# Side-chain changes in a minibinder for a Bacillus cereus effector

The target is a TIGR04197 family type VII secretion effector from Bacillus cereus.

Target sequence: MATSMKNVSNTNQITTNRSITKASRITLSVNAQAQKINQQMLDLTRKLCGNFQQAVDNIHSAAKEFERMDNELQKTFH

Starting binder sequence: SPFKEDLEYLKELEEASEKHEKSLKKFLKILEELLKENPDEAKEIKKIIRESKKALAIVESLNRKIKKQIKIAEELIKKEEEKEEEEEE

Co-folded model of the target and the binder:
């Protein structure tokens, strides 16, 4: 009787641990992959926005210089 | 012409941003399927979905802004070319 109850307890413990471990590993792997991809997507979104702002700043600087040159010509030929 | 280099960069950025938009839409489809398959993780998956939807809205807005800036660069190049033609005459 005591040995039989020990064996049942050990078997249940092993089966429960195997099921929990397998489910935990599958869930963690999927969640970890989704979080990694999400971070990559957010990082690229941020980089694209930054690259665009730089392009806007470059165009604005070039346009200001073009306007400065045009104003200098107007002063010369008034 | 500095505007020609800016225009080419903006066109490359438009292409990259449009590809990223498509990738975000595909990722959101995968996340919606993952949500259905993993109810025990629904709270964490829903958080990722919310973040990805915000990123998609940002990229859609960015794509509209890139297209406007391309038009600005094209107009600046047109003005530059008009001045060069006047000087040759």
């Amino acid at each position: 009787m005591a040995t039989s109850m020990k064996n049942v307890s050990n078997t249940n413990q092993i089966t429960t641990n195997r099921s929990i471990t397998k489910a935990s590993r599958i869930t963690l792997s999927v969640n970890a992959q989704a979080q990694k991809i999400n971070q990559q997507m957010l990082d690229l979104t941020r980089k694209l926005c930054g690259n665009f702002q730089q392009a806007v700043d470059n165009i604005h600087s070039a346009a200001k210089e073009f306007e400065r040159m045009d104003n200098e010509l107007q002063k010369t030929f008034h | 012409s500095p505007f020609k280099e800016d225009l080419e960069y903006l066109k490359e950025l438009e292409e990259a941003s449009e590809k990223h938009e498509k990738s975000l839409k595909k990722f959101l489809k995968i996340l919606e399927e993952l949500l259905k398959e993993n109810p025990d993780e629904a709270k964490e998956i829903k958080k990722i979905i919310r973040e990805s939807k915000k990123a998609l809205a940002i990229v859609e807005s960015l794509n509209r802004k890139i297209k406007k800036q391309i038009k600005i660069a094209e107009e600046l190049i047109k003005k530059e070319e008009e001045k060069e033609e006047e000087e040759e005459e």

Every structure and outcome here is a computed prediction, and none comes from a binding measurement.

## Trial 1: Ser17Leu

What happens when Ser17Leu puts a larger, nonpolar side chain in the binder's first helix?

Prediction: The variant is a poorer predicted binder than the starting design, which remains the current lead.

Ser17 only grazes target Leu48, whereas leucine rests against it, and binder Ala55 gains contact with target Thr45. However, binder Leu10 loses target Phe52 and Ala55, and binder Val59 loses target Thr45. The added bulk may improve the local fit while shifting the helices at a cost elsewhere.

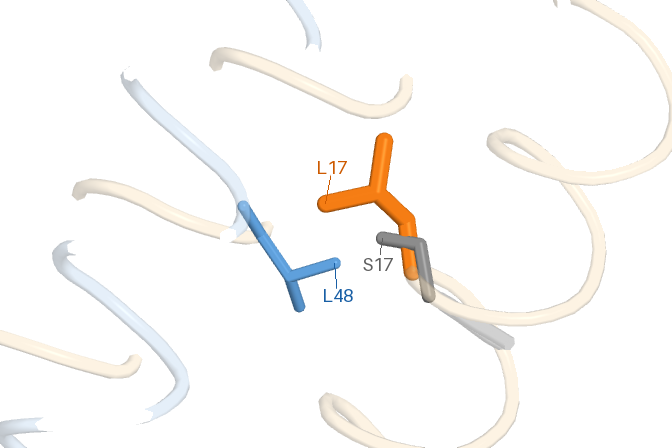
Ser17Leu beside target Leu48, with the old side chain in gray, the new one in orange and the target in blue. These views use one predicted model apiece and draw its polar contacts as dashes; the text follows the consensus of the predictions, so the two can differ.

## Trial 2: Ser23Ile/Ile48Arg

How does the binder fare with Ser23Ile/Ile48Arg, one change in each helix?

Prediction: Predicted affinity decreases, and neither change is kept.

Position 23 touches target Met41 as either serine or isoleucine. Arg48 keeps the isoleucine's contacts with target Gln35 and Asn38 but gives up Ala34, and binder Leu10 parts from target Ala55. A charged side chain may cover the methyl group of Ala34 less well, though either change could be responsible.

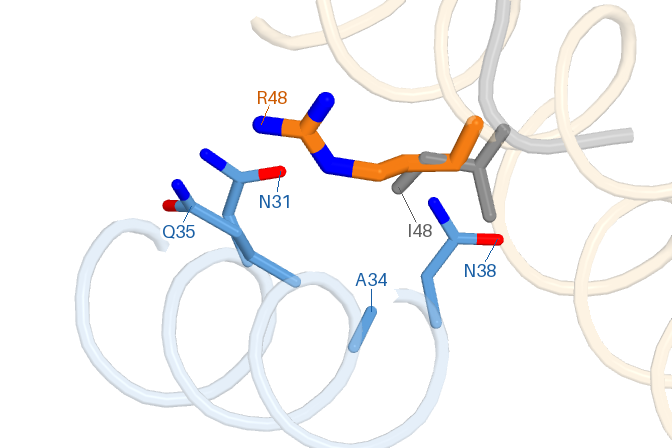
Ile48Arg with target Asn31, Ala34, Gln35 and Asn38.

## Trial 3: Ile48Met/Lys83Arg

What follows from Ile48Met/Lys83Arg, near opposite ends of the second helix?

Prediction: Predicted affinity increases, and this design becomes the current lead.

Met48 lies against target Ala34, Gln35 and Asn38, as isoleucine does, and Arg83 preserves the salt bridge to target Asp70. Elsewhere, binder Glu51 now meets target Leu42, and binder Ala55 meets target Thr45. Methionine is flexible like arginine but uncharged, which may help the helix settle, although this pair does not separate the two effects.

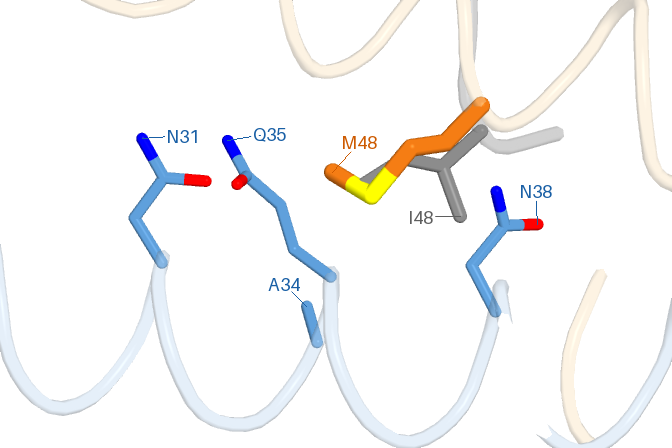
Ile48Met with target Asn31, Ala34, Gln35 and Asn38.

## Trial 4: Glu51Gln/Ala73Val

Glu51Gln/Ala73Val removes a charge and enlarges a small side chain in the second helix. Which way does the prediction go?

Prediction: The result is a better predicted binder, and both changes are carried forward.

Gln51 retains the glutamate's hydrogen bond to target Asn38 and its contact with Leu42, so neither needs a negative charge. Val73 sits against target Ile59, which alanine scarcely reaches. Fuller hydrophobic contact is a plausible reason for the gain, but neither change is tested alone. The improvement comes even though binder Arg83 loses its salt bridge to target Asp70.

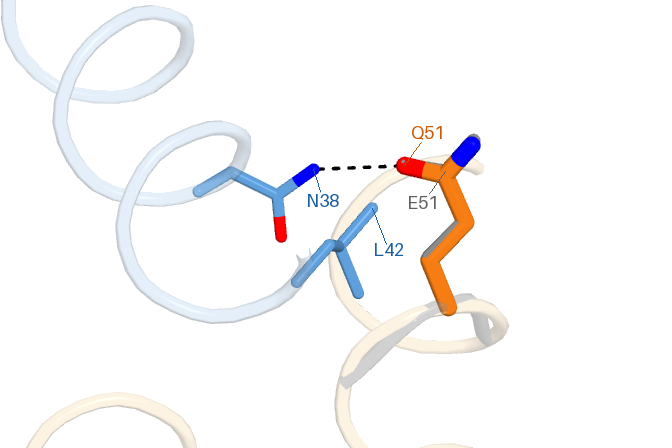
Glu51Gln with target Asn38 and Leu42, the old binder overlaid on the new pose.

## Trial 5: Asp6Ala

What does Asp6Ala do near the start of the first helix?

Prediction: Predicted affinity increases, and Ala6 joins the current lead.

Both side chains contact target Ile59, and with alanine, binder Pro2 regains a contact with target Ala62 seen in the starting design. Isoleucine offers a carboxylate no hydrogen bond or opposite charge, so alanine probably avoids the cost of shielding that charge from water. Its preference for helices may also help.

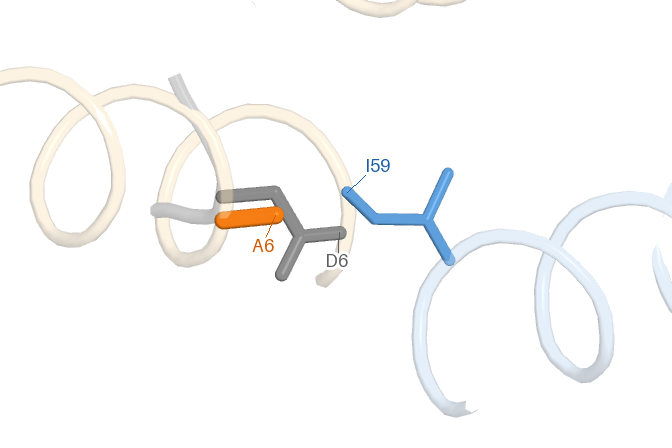
Asp6Ala beside target Ile59.

## Trial 6: Ser23Gly/Lys65Asn

What comes of shortening a side chain in each helix with Ser23Gly/Lys65Asn?

Prediction: Predicted affinity is about the same, and the current lead stays.

Without a side chain, Gly23 all but loses the serine's contact with target Met41. Asn65 touches target Phe52, as lysine does. Unless the two effects cancel, neither the serine's contact nor the lysine's charge seems to contribute much.

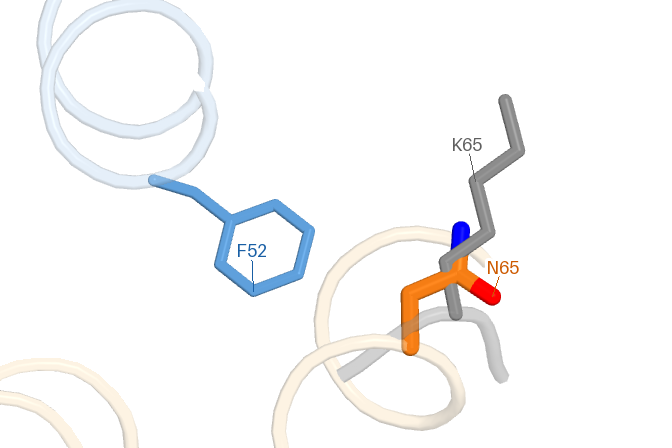
Lys65Asn beside target Phe52.

## Trial 7: Glu18Leu/Ser52Thr

How does Glu18Leu/Ser52Thr, which makes both helices more hydrophobic, compare with the current lead?

Prediction: It is a comparable predicted binder and is not adopted.

Position 18, in the first helix, has no lasting contact with the target as either residue. In the second, Thr52 has a hydroxyl group like serine and keeps the hydrogen bond to target Asn38. The target probably meets much the same chemistry.

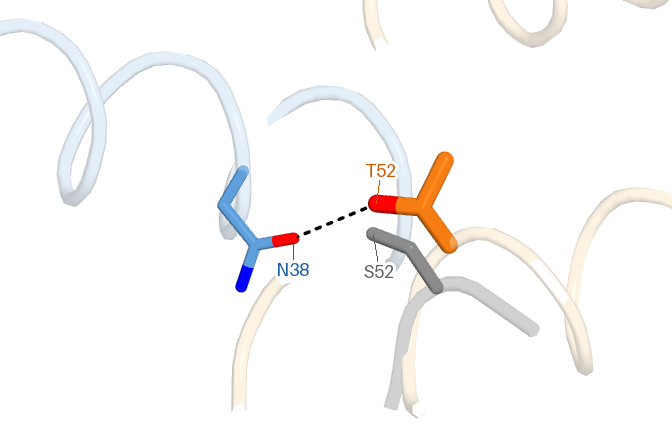
Ser52Thr beside target Asn38.

## Trial 8: Ser52Thr/Ile58Thr

What if Ser52Thr/Ile58Thr places two threonines in the second helix?

Prediction: Predicted affinity holds about level, so the current lead stands.

The hydrogen bond from position 52 to target Asn38 persists, and Thr58 takes over the isoleucine's contact with target Thr45. Threonine branches close to the backbone as isoleucine does, which may preserve enough of the shape against this partly polar neighbor.

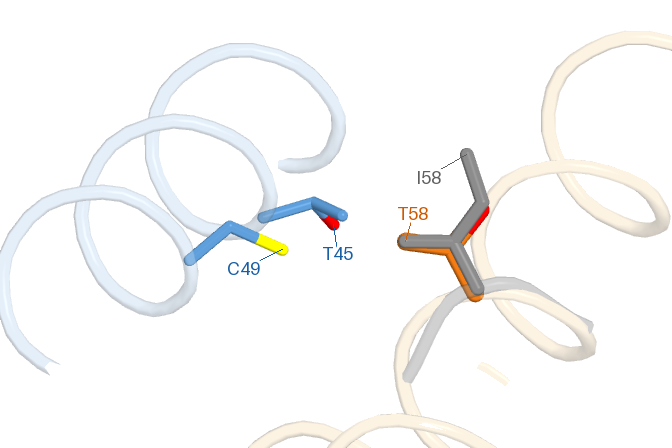
Ile58Thr with target Thr45 and Cys49.

## Trial 9: Val73Tyr/Glu80Tyr

Val73Tyr/Glu80Tyr adds two aromatic rings late in the second helix. What is the effect?

Prediction: This is a far poorer predicted binder, and the pair is dropped.

Tyr73 still touches target Ile59, but binder Gln69 loses both Val56 and Ile59 of the target. Tyr80 does not sustain the glutamate's contact with target Phe66. A ring at 73 may be too large for a space that suits valine, levering the preceding turn away, though the change at 80 may share the blame.

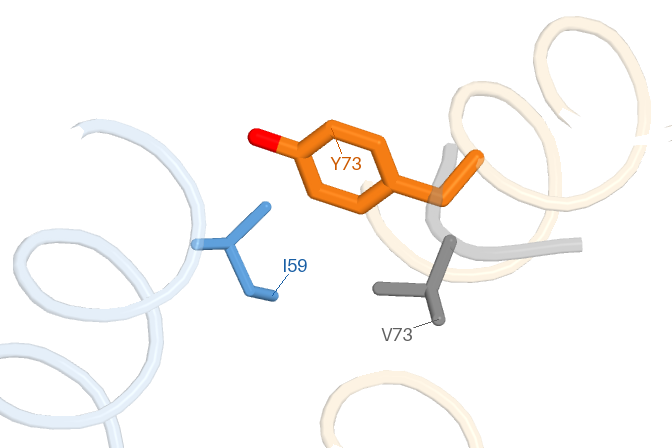
Val73Tyr beside target Ile59.

## Trial 10: His20Phe/Glu80Tyr

What about His20Phe/Glu80Tyr, which pairs the tyrosine at 80 with a ring swap in the first helix?

Prediction: Predicted affinity decreases, and the current lead is retained.

Like histidine, Phe20 lies among target Met41, Leu44, Thr45 and Leu48, but it cannot form the hydrogen bonds to Thr45 and the Met41 backbone. Binder Leu10 also loses target Ile59, and binder Ser23 loses target Met41. Tyr80 keeps contact with target Phe66 this time. The missing hydrogen bonds are a likely cause, yet Tyr80 appears only in poorer variants and cannot be cleared.

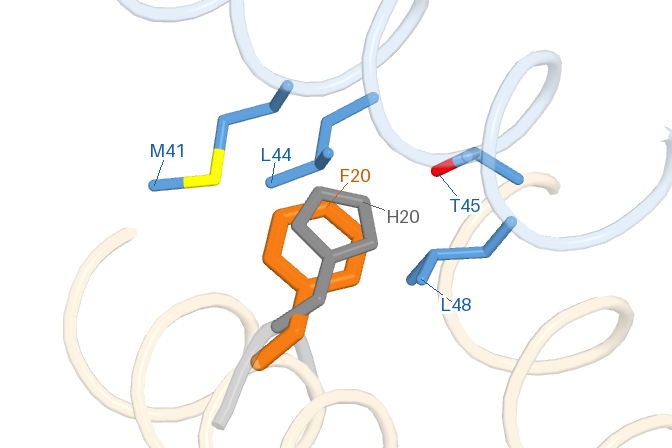
His20Phe with target Met41, Leu44, Thr45 and Leu48.

## Trial 11: Ser52Thr/Lys65Asn

What happens when two earlier second-helix changes meet in Ser52Thr/Lys65Asn?

Prediction: Predicted affinity is essentially unchanged, and neither is carried forward.

Thr52 maintains the hydrogen bond to target Asn38, and Asn65 stays against target Phe52. Each appears to do the job of the residue it replaces, as in the earlier pairings.

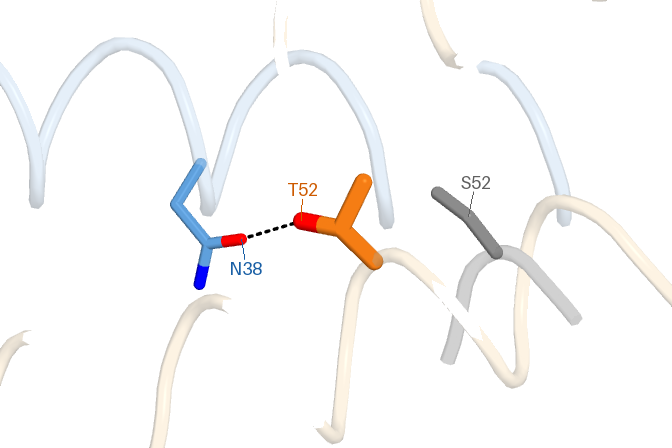
Ser52Thr next to target Asn38.

## Trial 12: Ile58Pro

How does the second helix respond to Ile58Pro?

Prediction: Proline makes a poorer predicted binder, so Ile58 stays.

The contact from position 58 to target Thr45 disappears, and binder His20 also stops resting against that threonine. Proline lacks the backbone amide hydrogen that a helix uses and tends to bend it. Since threonine is tolerated here in trial 8, the cost may reflect a disturbed helix more than a need for isoleucine itself.

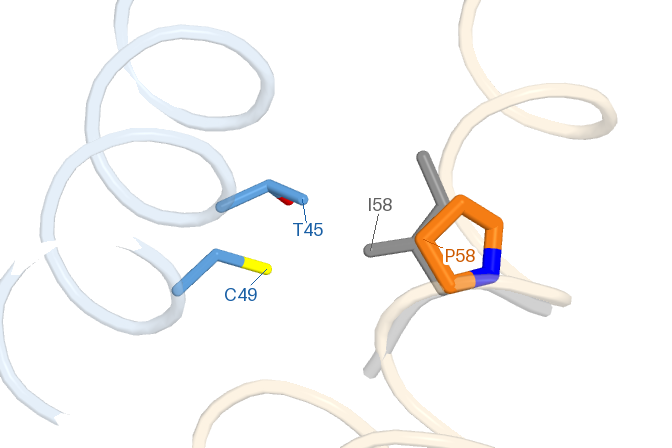
Ile58Pro with target Thr45 and Cys49.

## Trial 13: Ser52Asn/Ile66Leu

Ser52Asn/Ile66Leu reshapes a polar and a nonpolar side chain in the second helix. Where does that leave the design?

Prediction: It is a similar predicted binder, and the current lead remains.

Asn52 uses an amide in place of a hydroxyl and still hydrogen-bonds to target Asn38. Leu66 meets target Phe52, as isoleucine does. Among these modest changes, the kind of chemistry seems to matter more than the exact shape.

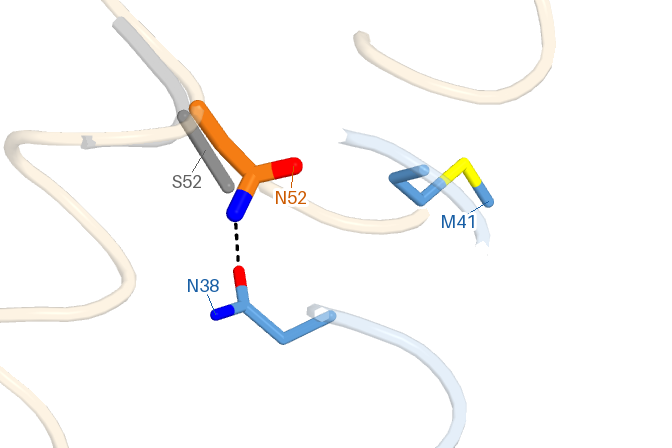
Ser52Asn with target Asn38 and Met41.

## Trial 14: Leu62Phe

What does Leu62Phe bring to the middle of the second helix?

Prediction: Predicted affinity decreases sharply, and Leu62 is kept.

Phenylalanine touches the same target residues as leucine, namely Leu48, Cys49 and Phe52, while binder Ala55 loses target Thr45. These contacts alone do not explain so large a drop. The rigid ring may crowd a site that leucine already fills.

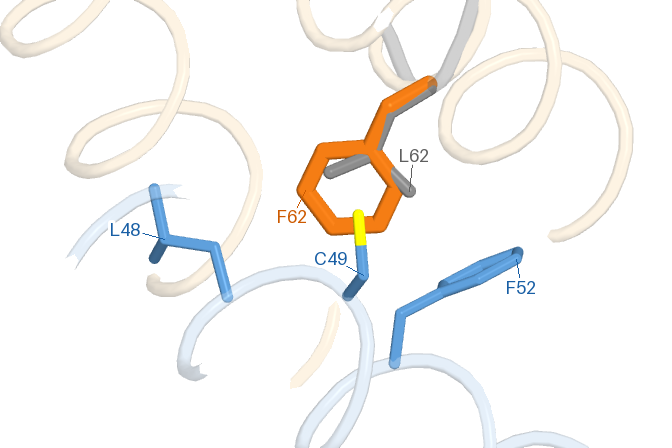
Leu62Phe with target Leu48, Cys49 and Phe52.

## Trial 15: Lys65Asn

What does Lys65Asn do on its own?

Prediction: Predicted affinity stays about where it is, and the current lead keeps lysine.

Either residue leans on target Phe52. In agreement with trials 6 and 11, this second-helix position appears to need neither the length nor the positive charge of lysine.

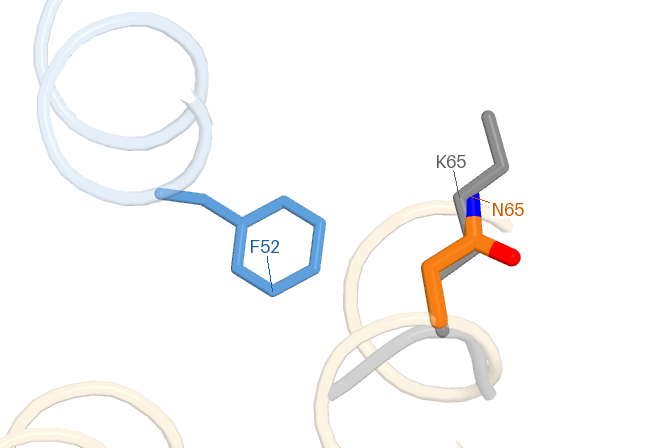
Lys65Asn with target Phe52, the old binder overlaid on the new pose.

## Trial 16: Arg83Lys

What if Arg83Lys restores the original residue near the binder's C terminus?

Prediction: The variant is a roughly equal predicted binder, so Arg83 remains.

Arg83 only brushes target Phe66 and Asp70, whereas lysine re-forms the salt bridge with Asp70. The bridge seems worth little, perhaps because water competes for both charges. This also suggests that Ile48Met accounts for the gain in trial 3, although the surrounding design differs here.

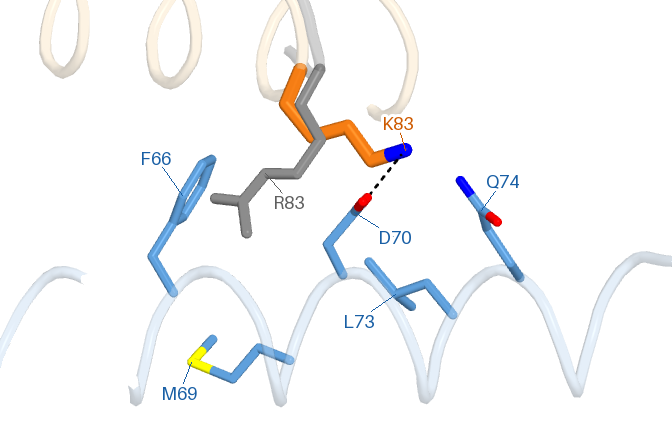
Arg83Lys with target Phe66, Met69, Asp70, Leu73 and Gln74.

## The resulting design

The best design overall comes from trial 5 and carries Asp6Ala/Ile48Met/Glu51Gln/Ala73Val/Lys83Arg. It is a far better predicted binder than the start, and its interface is modelled with confidence.

Final binder sequence: SPFKEALEYLKELEEASEKHEKSLKKFLKILEELLKENPDEAKEIKKMIRQSKKALAIVESLNRKIKKQIKIVEELIKKEEEREEEEEE

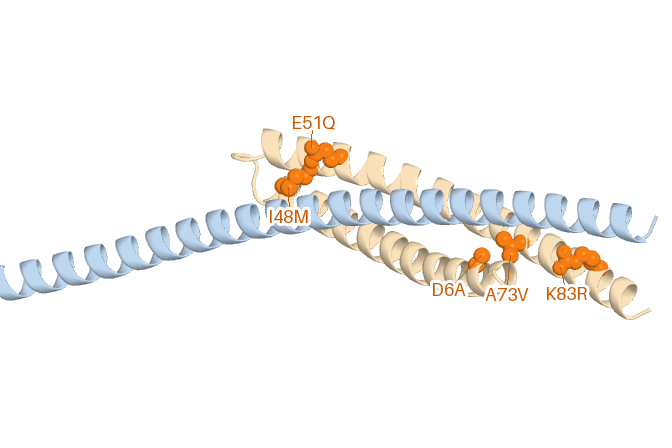
The final complex, with the target in pale blue, the binder in pale orange and the side chains that differ from the start as orange spheres.

## What this target wants from a binder

The predictions favor two helices that line the target's helical face with nonpolar side chains of fitting size. Around target Ile59, they favor small, uncharged residues: alanine at binder position 6 and, on paired evidence only, valine at 73. Leucine suits position 62 against target Leu48, Cys49 and Phe52, and methionine appears to suit 48 near target Ala34. Binder Phe3, Leu10, Leu13, Leu24 and Phe27 add further nonpolar contact but are never varied.

Among the polar contacts, the predictions favor keeping binder His20, which hydrogen-bonds to target Thr45 and the Met41 backbone. Target Asn38 is served by binder Gln51 and a small hydrogen-bonding residue at 52, where serine, threonine and asparagine appear interchangeable. There is also latitude for threonine at 58, asparagine at 65 and lysine at 83.

The predictions disfavor phenylalanine at 62, leucine at 17 and proline at 58. Less certainly, because they come in pairs, they disfavor Ser23Ile/Ile48Arg, Val73Tyr/Glu80Tyr and His20Phe/Glu80Tyr. Above all, they argue against added bulk that costs contacts elsewhere along the helices.